How do you get a helix to lie against a sheet that is partly greasy and partly polar? That is the problem posed by our target, a bacterial S-adenosylmethionine decarboxylase proenzyme. Its strands present aliphatic and aromatic side chains among histidines, hydroxyls and acids, with arginines and prolines in the loops nearby.

Here is the target: MSPLGSHIILEMYDCPPERLDDVACVLDALRTAAKRARSTLLAENHHRFDPQGVTAIALLAESHISIHTWPELGYAAADVFTCGAHTDPQAACEVLVAALGAGRHEQRNMPRGVLPPVRPVRLPRAAEG

And here is our starting design, an 85-residue minibinder: HGELTEEEREFKEREMAHWVLAAYILVNMLIEYLEKEGASEEEIKEQATAKVDFWREFLIEEYGPELAPEFVAILDEFKERILSR

Computed backbone of the complex, before any changes:
């Protein structure tokens, strides 16, 4: 049975538009947030919108973090979802607020049902073959 | 709540489109990760659909029964594609 997850919805306002439209900036914020949340980053990807805006996602062993930006509004939304008492999703939120330069932010904790963590598959070494 | 202007409704629909995109990206990354780890097709389908179900539940709870259904249907179609792989 997986532990209860902690899901934070973070809304960031008055962010510099140039940071919100900078894929490298957003991905770096995501990576740093995952590390500060004491989570294990397994993969990341993104999509850049035309003419502007970024959606970026980190797959964590403990679940995920996502970021969505609207540079034209100076606004970004993120969801930080982690399972496990060792994780610190609030620290991830603080990283995102600082990295994206939010002038103000709001966050809301949402109760969530239990989701299984990503289950790594173990391969036998003798069959590495 | 119940006071949405047309502009507010359109913004919330754009938000849901972004969440649906996030779900597609996340689930595809999960599938690729599990394939590299040697997971069975059954385990891949189980874990991937659980993630789609997370986003499905999130949309319903966050956006409610009047706005969410169109986007939930997109996620349900995605789930069916995962199950049929």
């Amino acid at each position: 049975m997986s532990p209860l997850g902690s899901h934070i919805i973070l809304e960031m306002y008055d962010c510099p538009p140039e940071r919100l439209d900078d894929v490298a900036c957003v991905l770096d914020a995501l990576r740093t947030a995952a590390k500060r949340a004491r989570s294990t980053l397994l993969a990341e990807n993104h999509h850049r919108f035309d003419p502007q805006g970024v959606t970026a996602i980190a797959l964590l062993a403990e679940s995920h973090i996502s970021i969505h930006t609207w540079p034209e509004l100076g606004y970004a939304a993120a969801d930080v979802f982690t399972c496990g008492a060792h994780t610190d999703p609030q620290a991830a939120c603080e990283v995102l607020v600082a990295a994206l330069g939010a002038g103000r932010h709001e966050q809301r904790n949402m109760p969530r049902g239990v989701l299984p963590p990503v289950r790594p598959v173990r391969l036998p070494r003798a069959a590495e073959g | 709540h119940g006071e949405l202007t047309e502009e507010e409704r359109e913004f919330k629909e754009r938000e849901m489109a972004h969440w649906v995109l996030a779900a597609y990206i996340l689930v595809n990354m999960l599938i690729e990760y599990l394939e590299k780890e040697g997971a069975s097709e059954e385990e891949i389908k189980e874990q991937a659909t659980a993630k789609v179900d997370f986003w499905r539940e999130f949309l319903i709870e966050e956006y409610g029964p009047e706005l969410a259904p169109e986007f939930v249907a997109i996620l349900d179609e995605f789930k069916e594609r995962i199950l049929s792989r």

All the structures and binding outcomes we discuss come from computation, not measurement. The binder's first helix lies across the target's strands, while its second meets both strands and loops. Each trial mutates the current lead, meaning the best design so far, and is judged against it.

## Trial 1: Leu26 and Leu30

We begin on the first helix with Leu26 to Glu and Leu30 to Phe. Together they are predicted to improve binding. Glu26 keeps leucine's contacts with target Ile57 and His64, lets go of Leu59, and adds a hydrogen bond to the histidine, which leucine cannot offer. Phe30 stays on target Leu59 but loses Val118. Either mutation could be responsible, and we carry both forward.

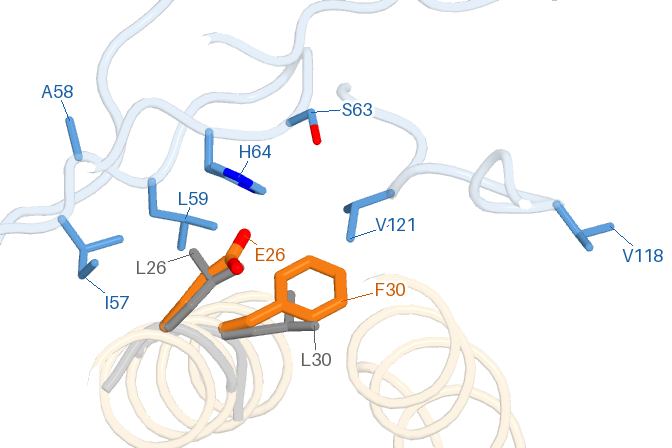
Leu26 to Glu and Leu30 to Phe, with old side chains gray, new ones orange, and target residues including Ile57, Leu59 and His64 blue. Throughout, dashed lines are the polar contacts of just the one model drawn; the text follows the consensus of the predictions, so the two can differ.

## Trial 2: Glu62

On the second helix, Glu62 to Ala is predicted to impair binding. A salt bridge to target Arg108 gives way to glancing contacts with Met110 and Arg119, and binder Phe11 also loses target Trp70. Alanine may be too small to replace what it removes.

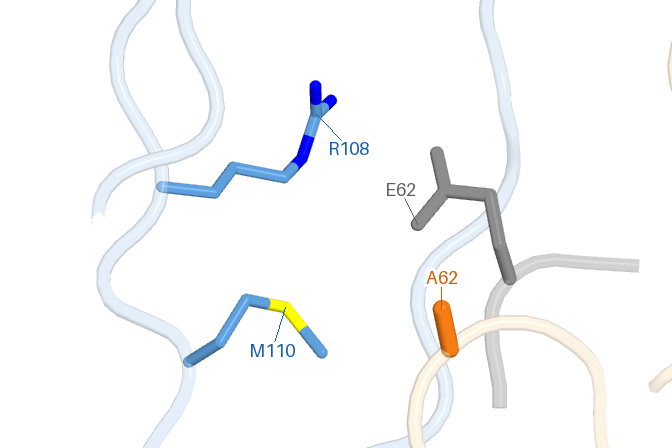
Glu62 to Ala, beside target Arg108 and Met110.

## Trial 3: Lys51

Staying on that helix, we take Lys51 to Arg, and predicted binding is impaired. Lysine only grazes target Leu59 and Ser63; arginine also brushes the nearby loop without settling on it. Meanwhile binder Glu26 loses its hydrogen bond to target His64, so the cost may be indirect.

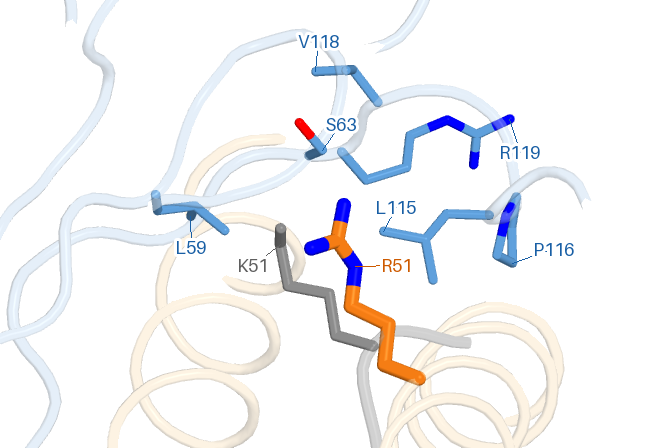
Lys51 to Arg, near target Leu59, Ser63 and Leu115.

## Trial 4: Arg14 and Ile25

Arg14 to Met and Ile25 to Lys, both on the first helix, are predicted to impair binding severely. In the current lead, Arg14 pairs with target Glu72 and Ile25 rests on target Asn45 and Ile57. The variant cannot be placed reliably. Losing a salt bridge and putting charge against hydrocarbon are both plausible causes.

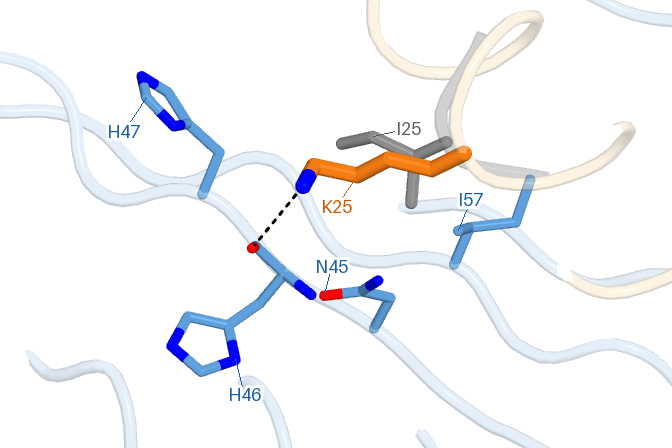
Ile25 to Lys, beside target Asn45 and Ile57.

## Trial 5: His18

His18 to Glu, also on the first helix, impairs binding in the prediction. Both side chains meet target Phe49, His68 and Trp70, but the binder shifts, and its Arg14 now leans on that tryptophan. A carboxylate probably gets little back for shedding water among these rings.

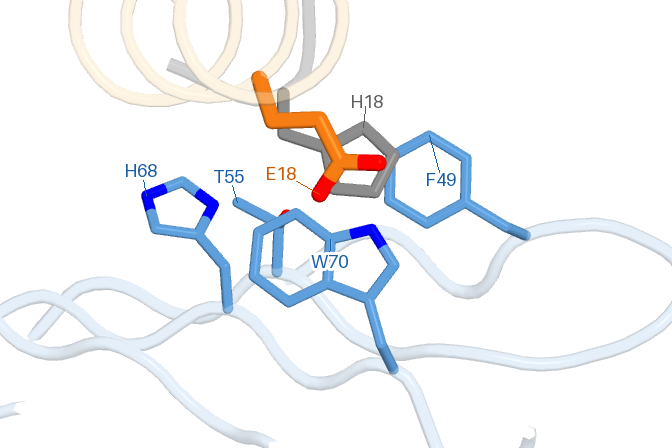
His18 to Glu, among target Phe49, His68 and Trp70.

## Trial 6: Ile25 and Glu62

Now we mutate both helices, Ile25 to Val and Glu62 to Gln, and binding is predicted to be greatly impaired. The shorter valine keeps target Ile57 but no longer reaches Asn45. Neutral glutamine trades the salt bridge with target Arg108 for contact with Met110. Both mutations look conservative, and we cannot divide the cost between them.

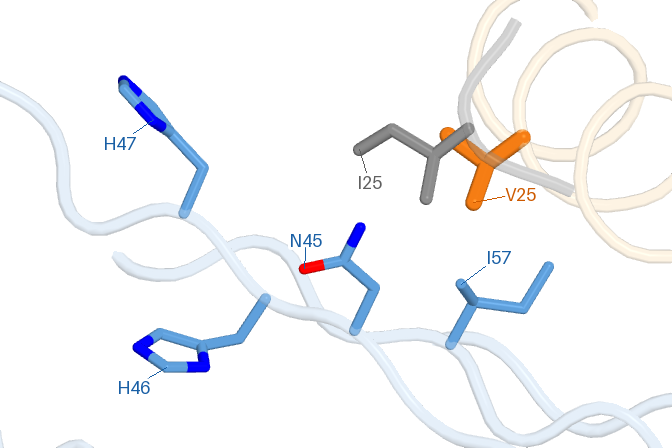
Ile25 to Val, with target Asn45, His47 and Ile57.

## Trial 7: Tyr33

Late in the first helix, Tyr33 to Asp is predicted to impair binding sharply. Tyrosine lies against target Leu42, whereas the variant finds no dependable binding arrangement. A short, charged side chain is presumably a poor substitute for a broad ring covering a leucine.

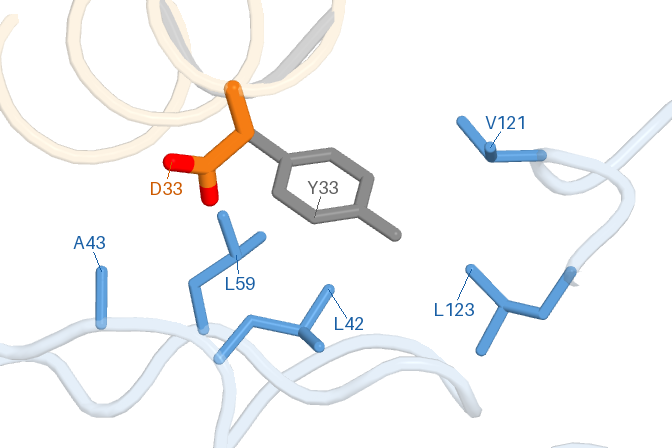
Tyr33 to Asp, overlaid on the earlier design's pose near target Leu42 and Val121.

## Trial 8: His18 and Glu57

His18 to Tyr, with Glu57 to Tyr on the second helix, leaves predicted binding about the same. Tyr18 meets the same target rings as histidine, while position 57 moves along the target's loop from Leu115 to Pro116. The new rings seem to fit without adding much, so the current lead stays.

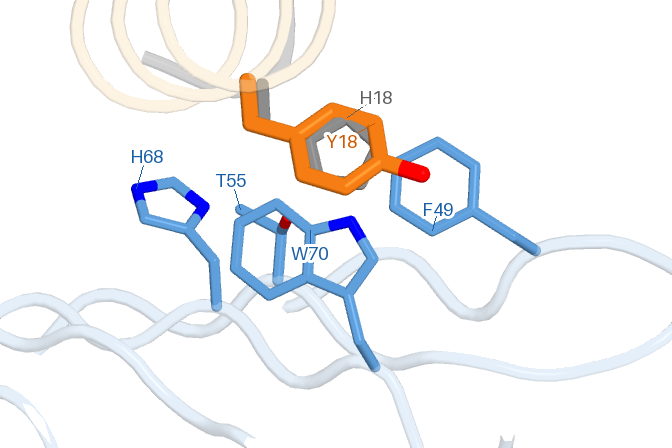
His18 to Tyr, among target Phe49, His68 and Trp70.

## Trial 9: Trp19 and Glu26

Next come Trp19 to Leu and Glu26 to Asp, on the first helix. The pair is predicted to impair binding heavily. Trp19 had rested on target His68 and Asp79, and Glu26 on target Ile57 and His64. Both replacements may fall short of the sheet, but we have no trustworthy structure to check.

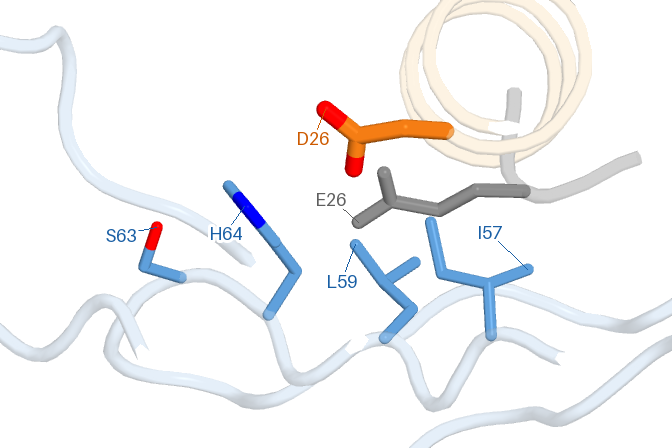
Glu26 to Asp, near target Ile57 and His64.

## Trial 10: Glu62

With Glu62 to Leu, predicted binding is essentially unchanged. The salt bridge to target Arg108 disappears, and leucine only skims that arginine and Ile9. So the bridge looks dispensable, and leucine's bulk may compensate where alanine could not. The current lead keeps its glutamate.

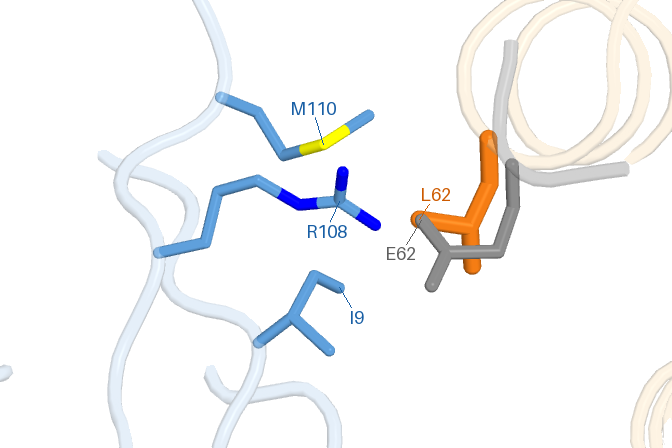
Glu62 to Leu, with target Ile9, Arg108 and Met110.

## Trial 11: Glu61

One residue earlier, Glu61 to Gln is predicted to make little difference to binding. Acid and amide both lie against target Met110, which suggests that this contact needs no charge. We do not carry the mutation forward.

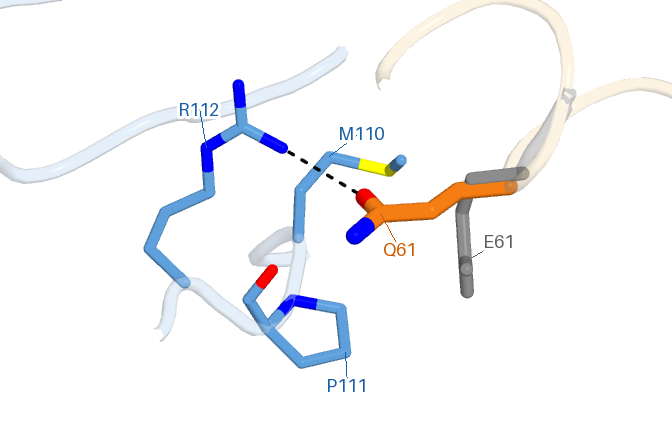
Glu61 to Gln, beside target Met110, Pro111 and Arg112.

## Trial 12: Glu61

What about Glu61 to Val? Predicted binding again holds steady. Valine keeps target Met110 and adds Pro111, yet the extra nonpolar contact brings no evident benefit. This position seems tolerant, and the current lead stands.

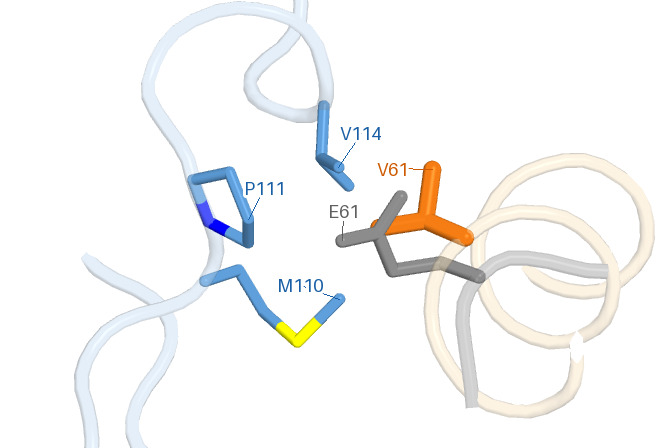
Glu61 to Val, beside target Met110, Pro111 and Val114.

## Trial 13: Glu26 and Glu57

Combining Glu26 to Asp with Glu57 to Trp is predicted to impair binding greatly. Asp26 still touches target Ile57 but loses His64, hydrogen bond included. Trp57 keeps target Leu115 and adds Met110 and Val114. The shorter acid is a natural suspect, though the bulky tryptophan could contribute.

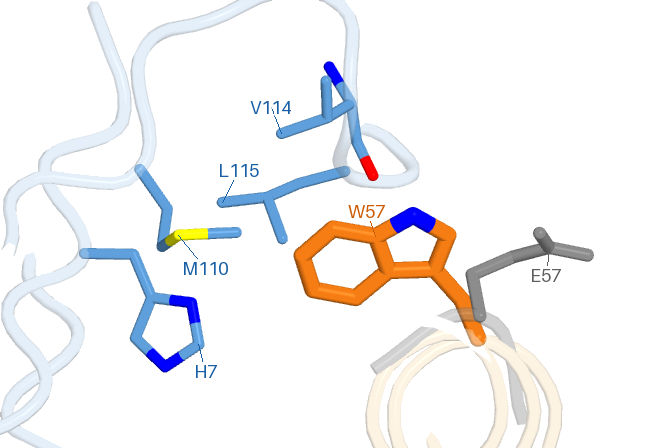
Glu57 to Trp, near target Met110, Val114 and Leu115.

## Trial 14: Arg14 and Glu26

Arg14 to Tyr with Glu26 to Asp brings another large predicted impairment, and no reliable placement. The mutations replace the partners of target Glu72 and His64, respectively. Every variant carrying Asp26 has fared badly, which hints that reach matters there, although that mutation never appears alone.

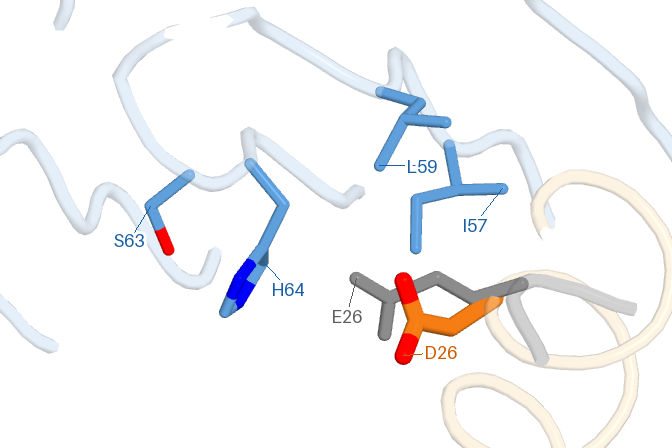
Glu26 to Asp, with target Ile57, Leu59 and His64.

## Trial 15: Trp19 and Glu62

Now take Trp19 to Tyr and Glu62 to Leu. Binding is predicted to improve. Tyr19 keeps target His68 but releases Asp79, which binder Phe58 now contacts. Leu62 exchanges the bridge to target Arg108 for packing against Met110. Since that leucine alone changed little, the gain points to tyrosine, at least in this pairing; perhaps its smaller ring fits the sheet more comfortably. Both mutations enter the current lead.

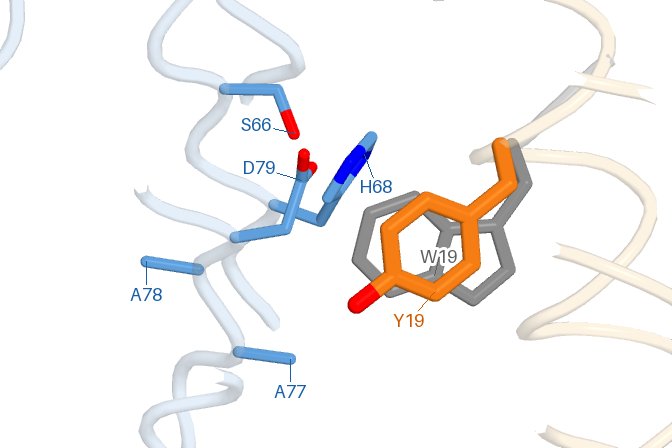
Trp19 to Tyr, near target His68 and Asp79.

## Trial 16: Phe11 and Ala50

Phe11 to Ala on the first helix and Ala50 to Leu on the second are predicted to impair binding. Position 11 loses target Trp70, Leu73 and Tyr75, and binder Arg14 loses its salt bridge. Leu50 firms up a faint contact with target Val118, and binder His18 gains a hydrogen bond to target Thr55, but these apparently cannot repay uncovering a hydrophobic patch.

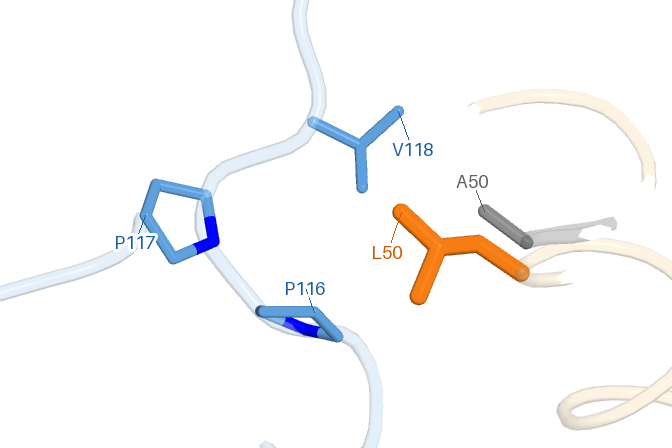
Ala50 to Leu, beside target Pro116, Pro117 and Val118.

## Trial 17: Glu15 and Ala22

On the first helix, Glu15 to Gln and Ala22 to Ile strongly impair predicted binding. Gln15 removes a close approach of like charges with target Glu11, but loses a hydrogen bond to Tyr75. Ile22 presses on target Thr55, Ile57 and Ser66, which alanine hardly reached. Binder Phe58 and Glu61 also lose contacts, so the added bulk may be propping the surfaces apart.

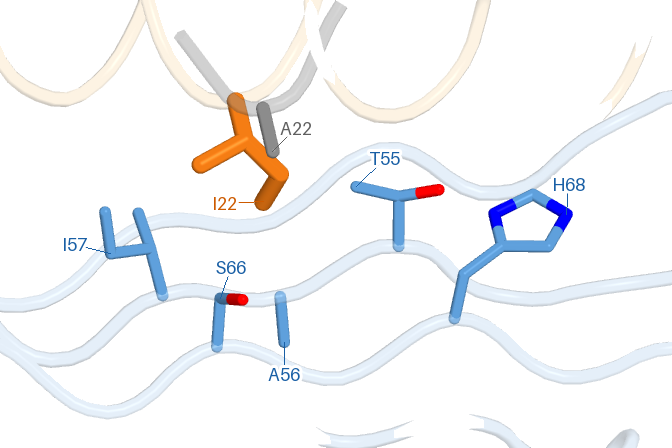
Ala22 to Ile, with target Thr55, Ile57 and Ser66.

## Trial 18: Glu15 and Phe54

Glu15 to Met, with Phe54 to Asp on the second helix, is predicted to leave binding much as it was. Met15 keeps target Trp70, shedding both the Tyr75 hydrogen bond and the repulsion from Glu11. Phe54 had covered target His7, His64, Phe81 and Arg112; aspartate merely grazes the last two. The contacts do not explain why this costs so little, and we keep neither mutation.

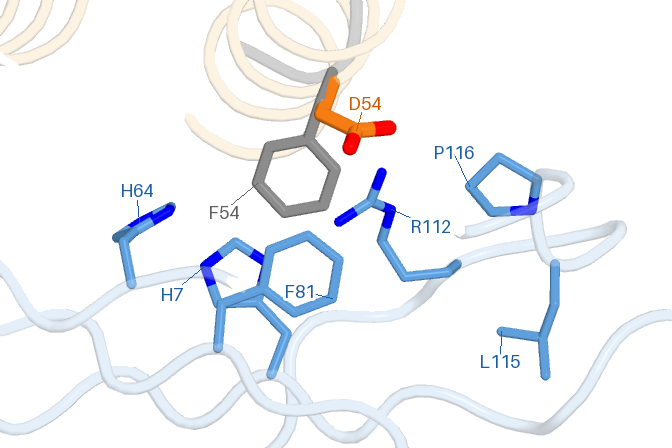
Phe54 to Asp, among target His7, His64, Phe81 and Arg112.

## Trial 19: His18

His18 to Arg is predicted to improve binding. Arginine retains target Phe49, His68 and Trp70, and adds hydrogen bonds to target Thr55 and the backbone of Val54 and Thr69. Its long chain and flat, hydrogen-donating tip probably let it lie among the rings and reach oxygens beyond them, as neither glutamate nor tyrosine did. We keep this mutation.

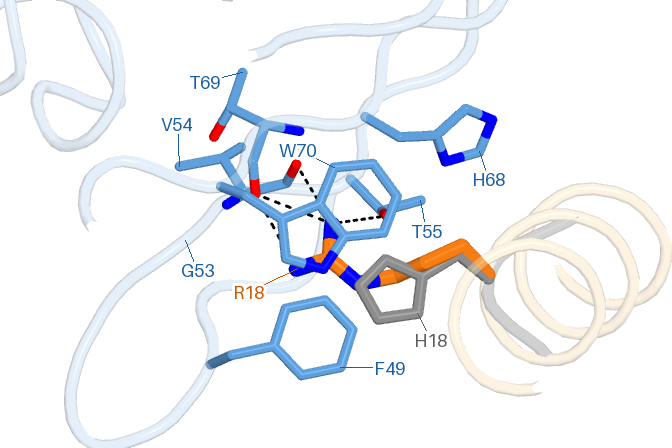
His18 to Arg, with target Phe49, Val54, Thr55, Thr69 and Trp70.

## What this target wants

The overall best design carries Arg18, Tyr19, Glu26, Phe30 and Leu62. It is predicted to bind far better than the start, with a confidently modelled interface.

Here is its sequence: HGELTEEEREFKEREMARYVLAAYIEVNMFIEYLEKEGASEEEIKEQATAKVDFWREFLIELYGPELAPEFVAILDEFKERILSR

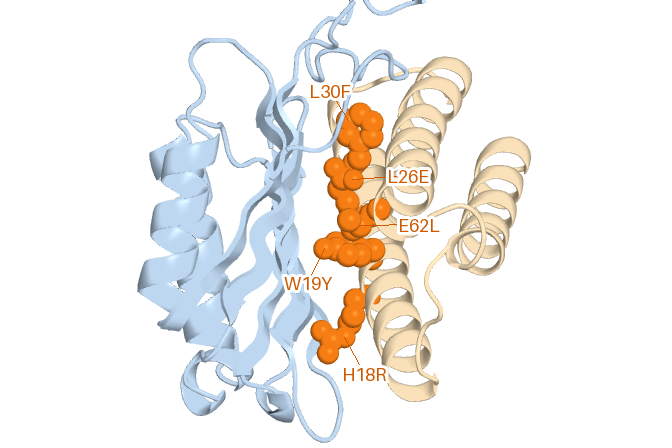
The whole final complex, with the target pale blue, the binder pale orange, and side chains that differ from the start as orange spheres.

The predictions favor a first helix that matches the sheet's mixed chemistry. For packing, it offers Phe11 to the patch around target Trp70, Tyr19 to target His68, Ile25 to target Ile57, Phe30 to target Leu59 and Tyr33 to target Leu42. Binder Leu21 and Met29 also lie on the sheet, though neither is tested.

For polar partners, the predictions favor long side chains: Arg18 reaching the target's backbone, Arg14 pairing with target Glu72, and Glu26 beside target His64, although that hydrogen bond is absent from the final model. Of these, only Arg18 has the support of a single mutation.

The second helix, where Trp55 and Phe58 rest on the sheet, appears more forgiving. Position 61 accepts acid, amide or valine, and position 62 accepts glutamate or leucine, but Ala62 and Arg51 are disfavored. On the first helix, the predictions argue against acids at 18 and 33. Less certainly, because the mutations come in pairs, they also argue against shortening 11, 25 or 26, putting charge at 25, or adding bulk at 22.